Q: What are the sequences?

A: The target is a bacterial ankyrin repeat domain-containing protein.

Q: Its sequence is: MSAGDWKEFYRAADEGNFELVKLHISRGVNPNYQHPEIQMTALVTAIENGHSEIAVYLLENGARADLESYFHQRTPLQSALKKRDLRVLQALSARGVRPAWWKRLFL

The starting binder, a nanobody, is: QVQLQESGGGLVQPGGSLRLSCAASGFTFDFLAMGWFRQAPGKEREFVAASDAIDGSLNYADSVKGRFTISTDNAKNTVYLQMNSLNSGDTAVYYCAAISFADDDDSEDGEAAYWGQGTQVTVSS

Modelled complex:
């Protein structure tokens, strides 16, 4: 994967370019790659910018549901809660990623 | 400010039934979960039942499975607990609880828990 492919993929997730995100995924871009100098994940970036359908697509196509984006200092769950994004919360829950308070209340 | 108000508690004979209600009022009502806990004298508060709005699941403590049924009316931001086949072990103060999104900030989890004041259920002959 070239640095140009990753930069374009990240920018597509940031800007909400869903078709370009799909294109890069179909060409084998690793959705979990976190470039050392940028330290962002496409998943958290999409959530933070309100691109819920891109975030769900990334989760369906190999993005780790628990991988922290170091630049944001947030996991996908933390970002989805802050953005009040129920659609992303449902997709994360389907993959076993839930709030800690949730567990304590039900135990 | 979110407020939870329980109702429907009271005195009931063994084998009887009660239906508890918990209505939420205040600001936003986008609850992630609503449920019930209980506390008997001298014991720790224990989980009873919950409705998970994220995945639609219902969860029950083993001690109440088959006897208690939780349900929700999302239009009224209300959760119910139908309690059947009550016995003396069900005597407790019952608390409604809810999880919602945290009000505006970068708090640690982005969610907040709310508790009602409780309603007494007493099962006695």
């Amino acid at each position: 994967m070239s640095a140009g492919d990753w930069k374009e993929f990240y920018r597509a997730a940031d800007e909400g370019n869903f078709e370009l995100v799909k294109l890069h995924i179909s060409r084998g871009v690793n959705p979990n790659y976190q470039h050392p100098e940028i330290q962002m994940t496409a998943l958290v970036t999409a959530i933070e910018n309100g691109h819920s359908e891109i975030a769900v697509y990334l989760l369906e196509n190999g993005a780790r549901a628990d991988l922290e984006s170091y630049f944001h200092q947030r996991t996908p769950l933390q970002s989805a809660l802050k953005k009040r994004d129920l659609r992303v919360l449902q997709a994360l829950s389907a993959r076993g990623v839930r709030p800690a308070w949730w567990k304590r209340l039900f135990l | 400010q979110v407020q939870l108000q329980e109702s429907g508690g009271g005195l009931v004979q063994p084998g009887g039934s009660l239906r508890l209600s918990c209505a939420a009022s205040g600001f936003t009502f986008d609850f992630l979960a609503m449920g019930w806990f209980r506390q008997a004298p001298g014991k720790e508060r224990e989980f009873v039942a919950a409705s998970d709005a994220i995945d639609g699941s219902l969860n029950y403590a083993d001690s109440v499975k088959g006897r208690f049924t939780i349900s929700t009316d999302n239009a009224k931001n209300t959760v119910y607990l139908q309690m059947n086949s009550l016995n003396s072990g069900d005597t407790a103060v019952y608390y409604c609880a809810a999880i919602s999104f945290a009000d505006d900030d970068d708090s640690e989890d982005g969610e907040a828990a709310y508790w009602g004041q409780g309603t007494q259920v007493t099962v006695s002959s």

Where do they meet?

A: On a mostly helical target surface, where Leu81, Leu89, Trp101, Trp102, Leu105 and Phe106 offer hydrophobic contacts, and Arg84 and Arg98 bring positive charge. Numbering is sequential along each chain, with no antibody scheme. Every structure and change in binding here is predicted rather than measured.

Q: How does the first trial, Asp55Phe with Ala112Arg, fare?

A: It is predicted to be damaging. Binder Asp55, in CDR2, forms a salt bridge with target Arg98, which phenylalanine cannot do, while Ala112 in CDR3 only grazes target Trp101. The mutant cannot be placed reliably, so the cause is uncertain. The starting design remains the incumbent, the best so far, on which the next trial builds.

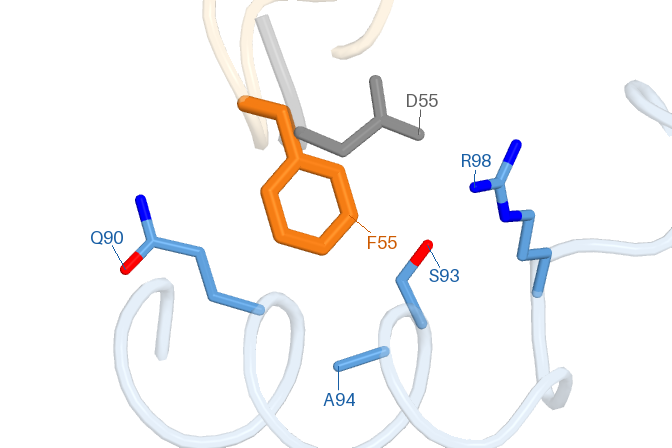
Asp55Phe, with the old side chain gray, the new one orange, and target Gln90, Ser93 and Arg98 blue. Throughout, dashed lines are the polar contacts of just the one model drawn; the description keeps to bonds found in a majority of the models.

Q: What about Asp52Ser with Asp109Thr?

A: This pair is expected to enhance affinity and is carried forward. In CDR2, serine gives up aspartate's salt bridge to target Arg98, keeps the hydrogen bond to target Trp102 and now touches target Phe106. Binder position 109, in CDR3, hardly reaches target Leu81 either way. A small, neutral residue may suit these aromatics, but neither mutation is tested alone.

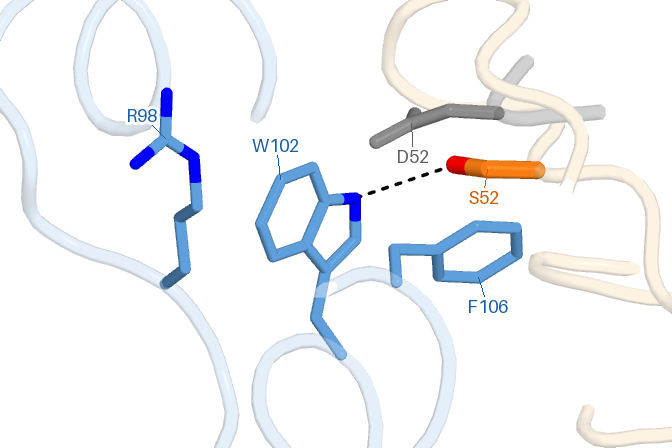
Asp52Ser beside target Arg98, Trp102 and Phe106.

Q: And Ala50Lys, in CDR2?

A: It is predicted to be severely damaging. Lysine still meets target Phe106, but binder Ser52 loses its hold on target Trp102 and Phe106, and framework Phe47 leaves target Leu105. A long, charged side chain probably crowds this hydrophobic patch.

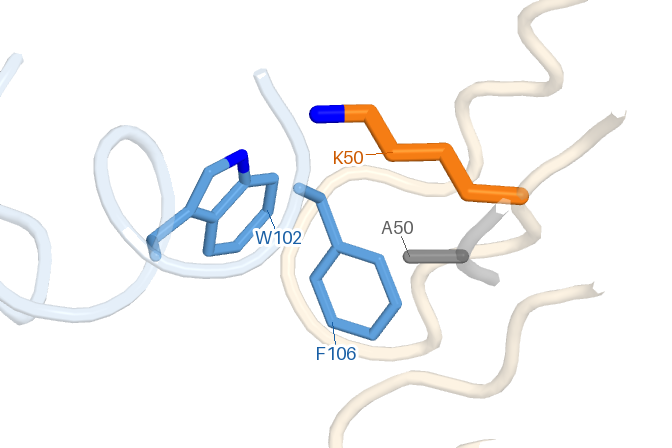
Ala50Lys with target Trp102 and Phe106.

Q: What do Thr28Ile and Ile54Pro do?

A: Together they are expected to reduce affinity sharply. Thr28 in CDR1 has no consistent contact, whereas Ile54 in CDR2 lies against target Gln90, Pro99 and Trp101, with a backbone hydrogen bond to that glutamine. Proline lacks an amide hydrogen and could distort the loop, but without a trustworthy model this is conjecture.

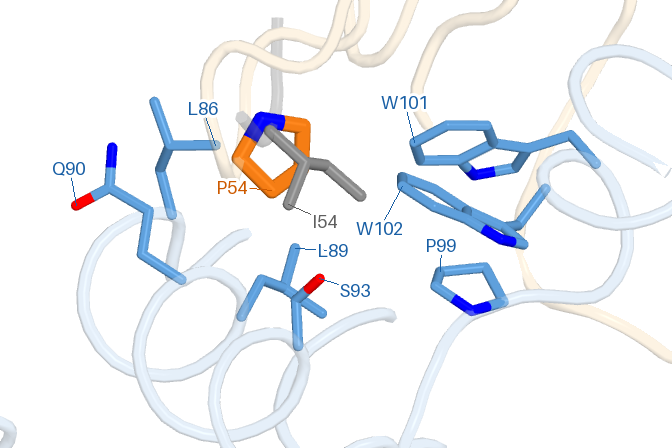
Ile54Pro among target Leu89, Gln90, Pro99 and Trp101.

Q: How about Ile99Trp, in CDR3?

A: It is predicted to be advantageous and joins the incumbent. Isoleucine touches target Trp101, while tryptophan also reaches target Leu105. Binder Leu32, Ala33 and Ala50 gain hydrophobic contacts, although binder Glu111 lets go of target Trp101. The broad indole ring plausibly covers this surface more fully.

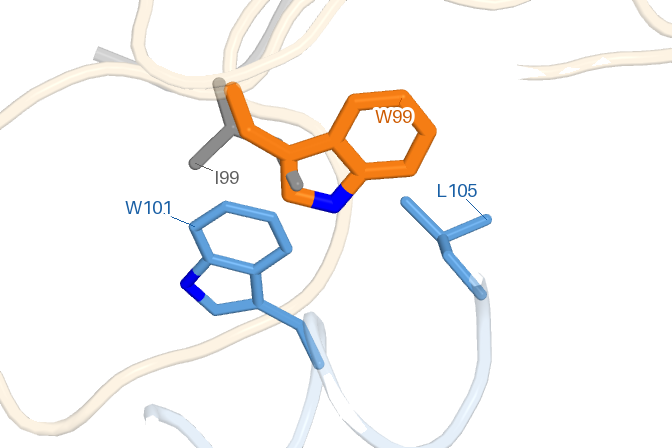
Ile99Trp beside target Trp101 and Leu105.

Q: What happens with Ile54Val and Asp55Asn?

A: They are predicted to be very damaging. Valine still rests on target Gln90 but loses the backbone hydrogen bond, and asparagine touches target Trp102 as aspartate does. The lost bond or charge may matter, though the contacts hardly explain so large an effect.

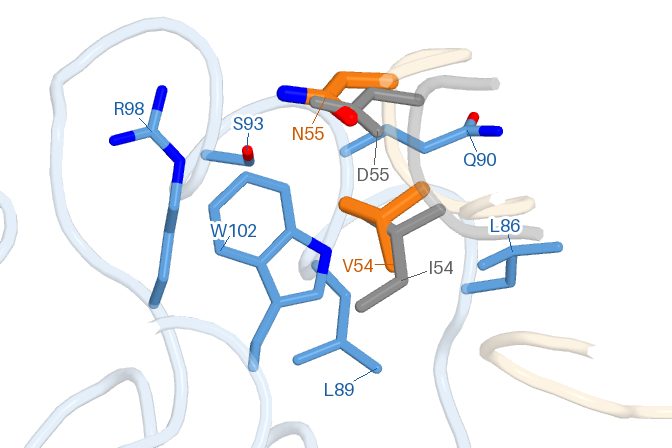
Ile54Val and Asp55Asn near target Gln90, Arg98 and Trp102.

Q: And Phe31Ile with Ala102Ser?

A: This trial is expected to enhance affinity, so both mutations stay. In CDR3, alanine only brushes target Leu81 and Lys82, whereas serine makes a backbone hydrogen bond to target Arg84. Position 31 in CDR1 has no stable contact before or after. The binder shifts, bringing its Phe29, Asp30 and Ile54 against target Arg84, Leu86 and Leu89, respectively. Either mutation could be responsible.

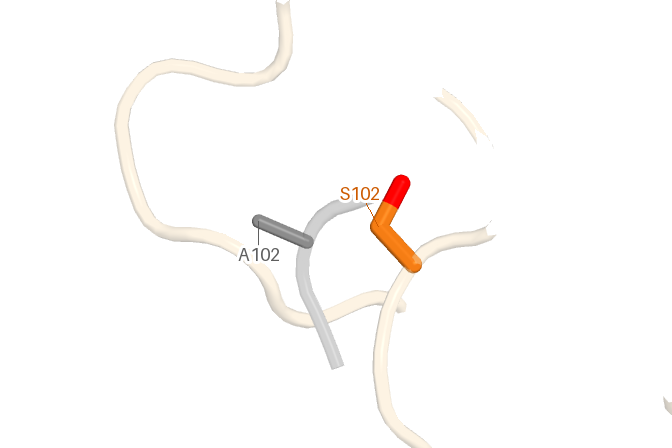
Ala102Ser, with no target residue near enough to be drawn.

Q: What of Phe29Glu with Ser52Phe?

A: The combination is predicted to be highly damaging. Glutamate in CDR1 keeps contact with target Arg84 and adds a salt bridge. Phenylalanine spreads across target Arg98, Pro99, Trp101 and Trp102, but lacks serine's hydrogen bond, and binder Ala33 and Ala50 leave target Phe106. Bulk at position 52 may displace its neighbours.

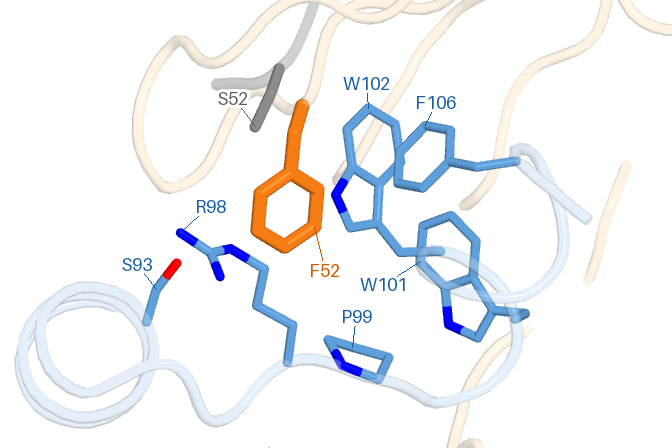
Ser52Phe among target Arg98, Trp101, Trp102 and Phe106.

Q: How does Ser52Ala compare with the incumbent?

A: It is expected to reduce affinity. Alanine retains contact with target Phe106 but loses both the packing and the hydrogen bond with target Trp102. Binder Asp55 gains a salt bridge to target Arg98, while binder Ile54 loses its bond to target Gln90. This suggests that the hydroxyl matters as well as small size.

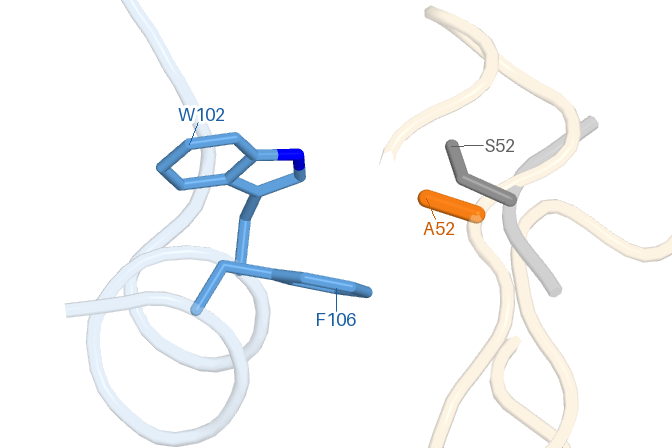
Ser52Ala with target Trp102 and Phe106.

Q: And Leu58Val?

A: It is predicted to be tolerated, with affinity essentially unchanged, and the incumbent stands. Either side chain at this CDR2 position merely skims target Phe106, so there is probably little to gain or lose.

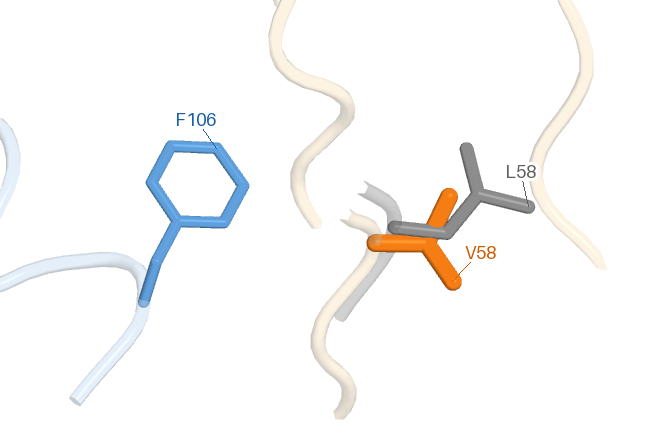
Leu58Val near target Phe106.

Q: What comes of Ser52Leu with Asn59Phe?

A: They are expected to reduce affinity greatly. Leucine keeps touching target Trp102 and Phe106, and phenylalanine keeps touching the latter. But these CDR2 positions lose their hydrogen bonds, Ser52's to target Trp102 and Asn59's to the backbone of target Leu105, and the binder moves. Hydrophobic contact apparently cannot replace these polar anchors.

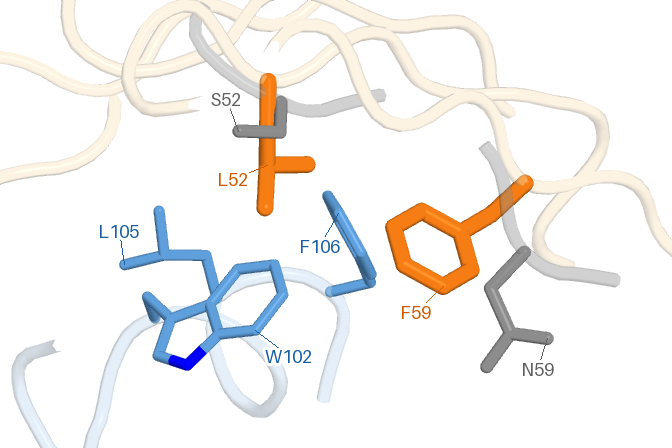
Ser52Leu and Asn59Phe beside target Trp102, Leu105 and Phe106.

Q: How about Phe101Met with Ser102Asp, in CDR3?

A: That is predicted to be severely damaging. Binder Phe101 spans target Leu81, Arg84, Asp85, Leu86 and Leu89; of these, methionine misses Leu81 and Asp85. Aspartate trades serine's backbone bond to target Arg84 for a salt bridge, but binder Asp105 loses its own bridge there, so the added charge may bring little.

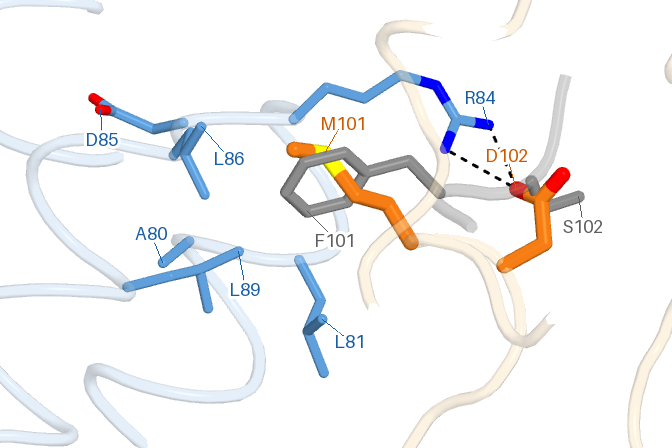
Phe101Met and Ser102Asp with target Leu81, Arg84, Asp85, Leu86 and Leu89.

Q: What does Ser52Trp do?

A: It is expected to reduce affinity steeply. Tryptophan hydrogen-bonds to target Ser93 instead of Trp102, and leaves target Phe106 for Arg98, Pro99 and Trp101. Binder Asp30 and Leu32 lose their packing. Despite new contacts in CDR2, the large ring seems to lever part of CDR1 away.

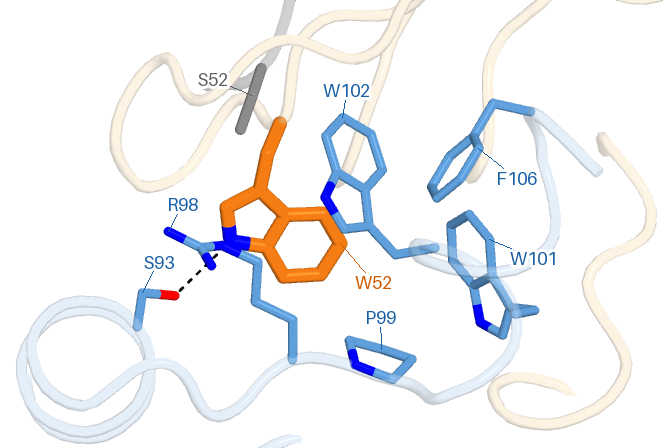
Ser52Trp among target Ser93, Arg98, Trp101, Trp102 and Phe106.

Q: And Phe101Leu?

A: This mutation is predicted to be strongly damaging. Leucine reaches only target Leu81 and Lys82, abandoning most of phenylalanine's footprint, and binder Ser102 and Asp105 lose their bonds to target Arg84. The aromatic ring probably both covers this patch and positions CDR3.

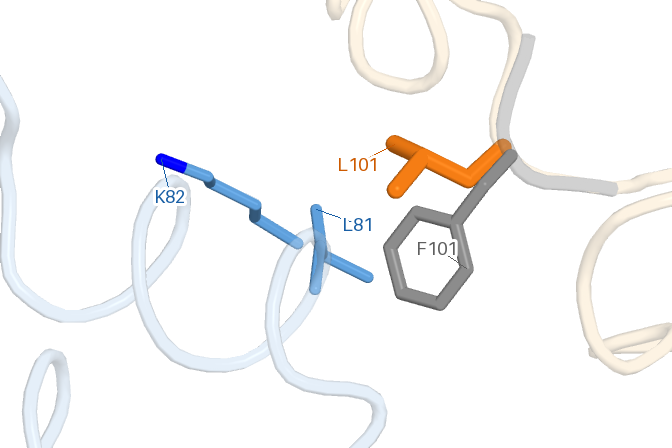
Phe101Leu near target Leu81 and Lys82, with the old binder overlaid on the new pose.

Q: What about Trp99Arg with Glu111Phe, both in CDR3?

A: The pair is expected to reduce affinity markedly. Arginine retains target Leu105 but loses target Trp101, which phenylalanine touches without glutamate's hydrogen bond. The binder shifts, and its Leu32 and Ala33 also leave that tryptophan. Charge at position 99 may suit this hydrophobic spot poorly.

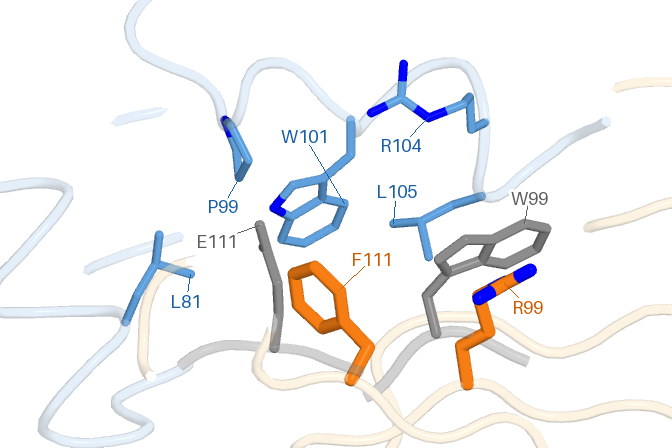
Trp99Arg and Glu111Phe around target Pro99, Trp101 and Leu105.

Q: And Trp99Met with Glu111Phe?

A: This is predicted to be very damaging too. Methionine preserves contact with target Trp101 and Leu105, but binder position 111 again loses its hydrogen bond, as does binder Ser52. Glu111Phe is common to both trials and therefore suspect, but so is removing binder Trp99.

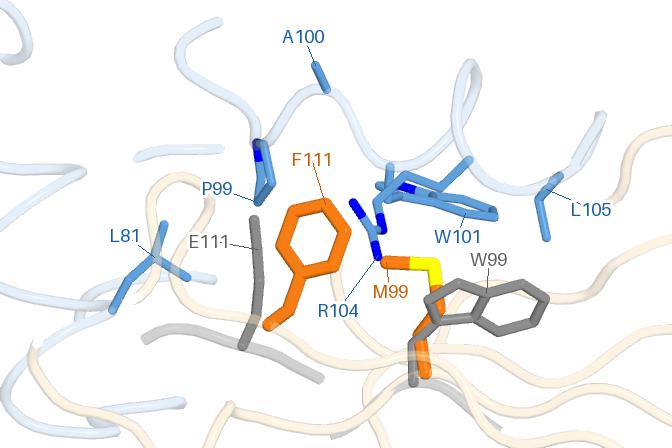
Trp99Met and Glu111Phe around target Trp101, Arg104 and Leu105.

Q: Which design is best overall?

A: The one carrying Phe31Ile, Asp52Ser, Ile99Trp, Ala102Ser and Asp109Thr, which together are expected to enhance affinity greatly over the start: QVQLQESGGGLVQPGGSLRLSCAASGFTFDILAMGWFRQAPGKEREFVAASSAIDGSLNYADSVKGRFTISTDNAKNTVYLQMNSLNSGDTAVYYCAAWSFSDDDDSETGEAAYWGQGTQVTVSS

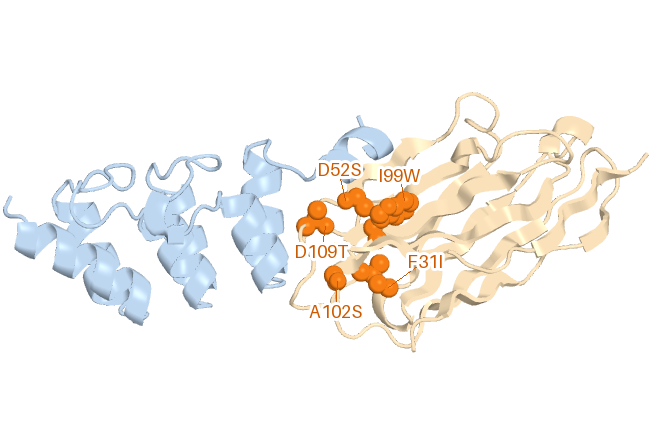
The final complex, with the target pale blue, the binder pale orange and the mutated side chains as orange spheres.

Q: What does this target want from a binder?

A: The predictions favor aromatic anchors in CDR3: Trp99 against target Trp101 and Leu105, and Phe101 across the target patch from Leu81 to Leu89. Near target Trp102 and Phe106 they favor small binder residues, with alanine at 50 and hydrogen-bonding serine at 52.

The favored design also has polar links from binder Ile54's backbone to target Gln90, Asn59 to target Leu105, Ser102 and Asp105 to target Arg84, and Glu111 to target Trp101, although no trial isolates their worth. In the binder, the predictions argue against lysine at 50, bulk or a missing hydroxyl at 52, aliphatic replacements at 101, and trading hydrogen bonds for hydrophobic bulk.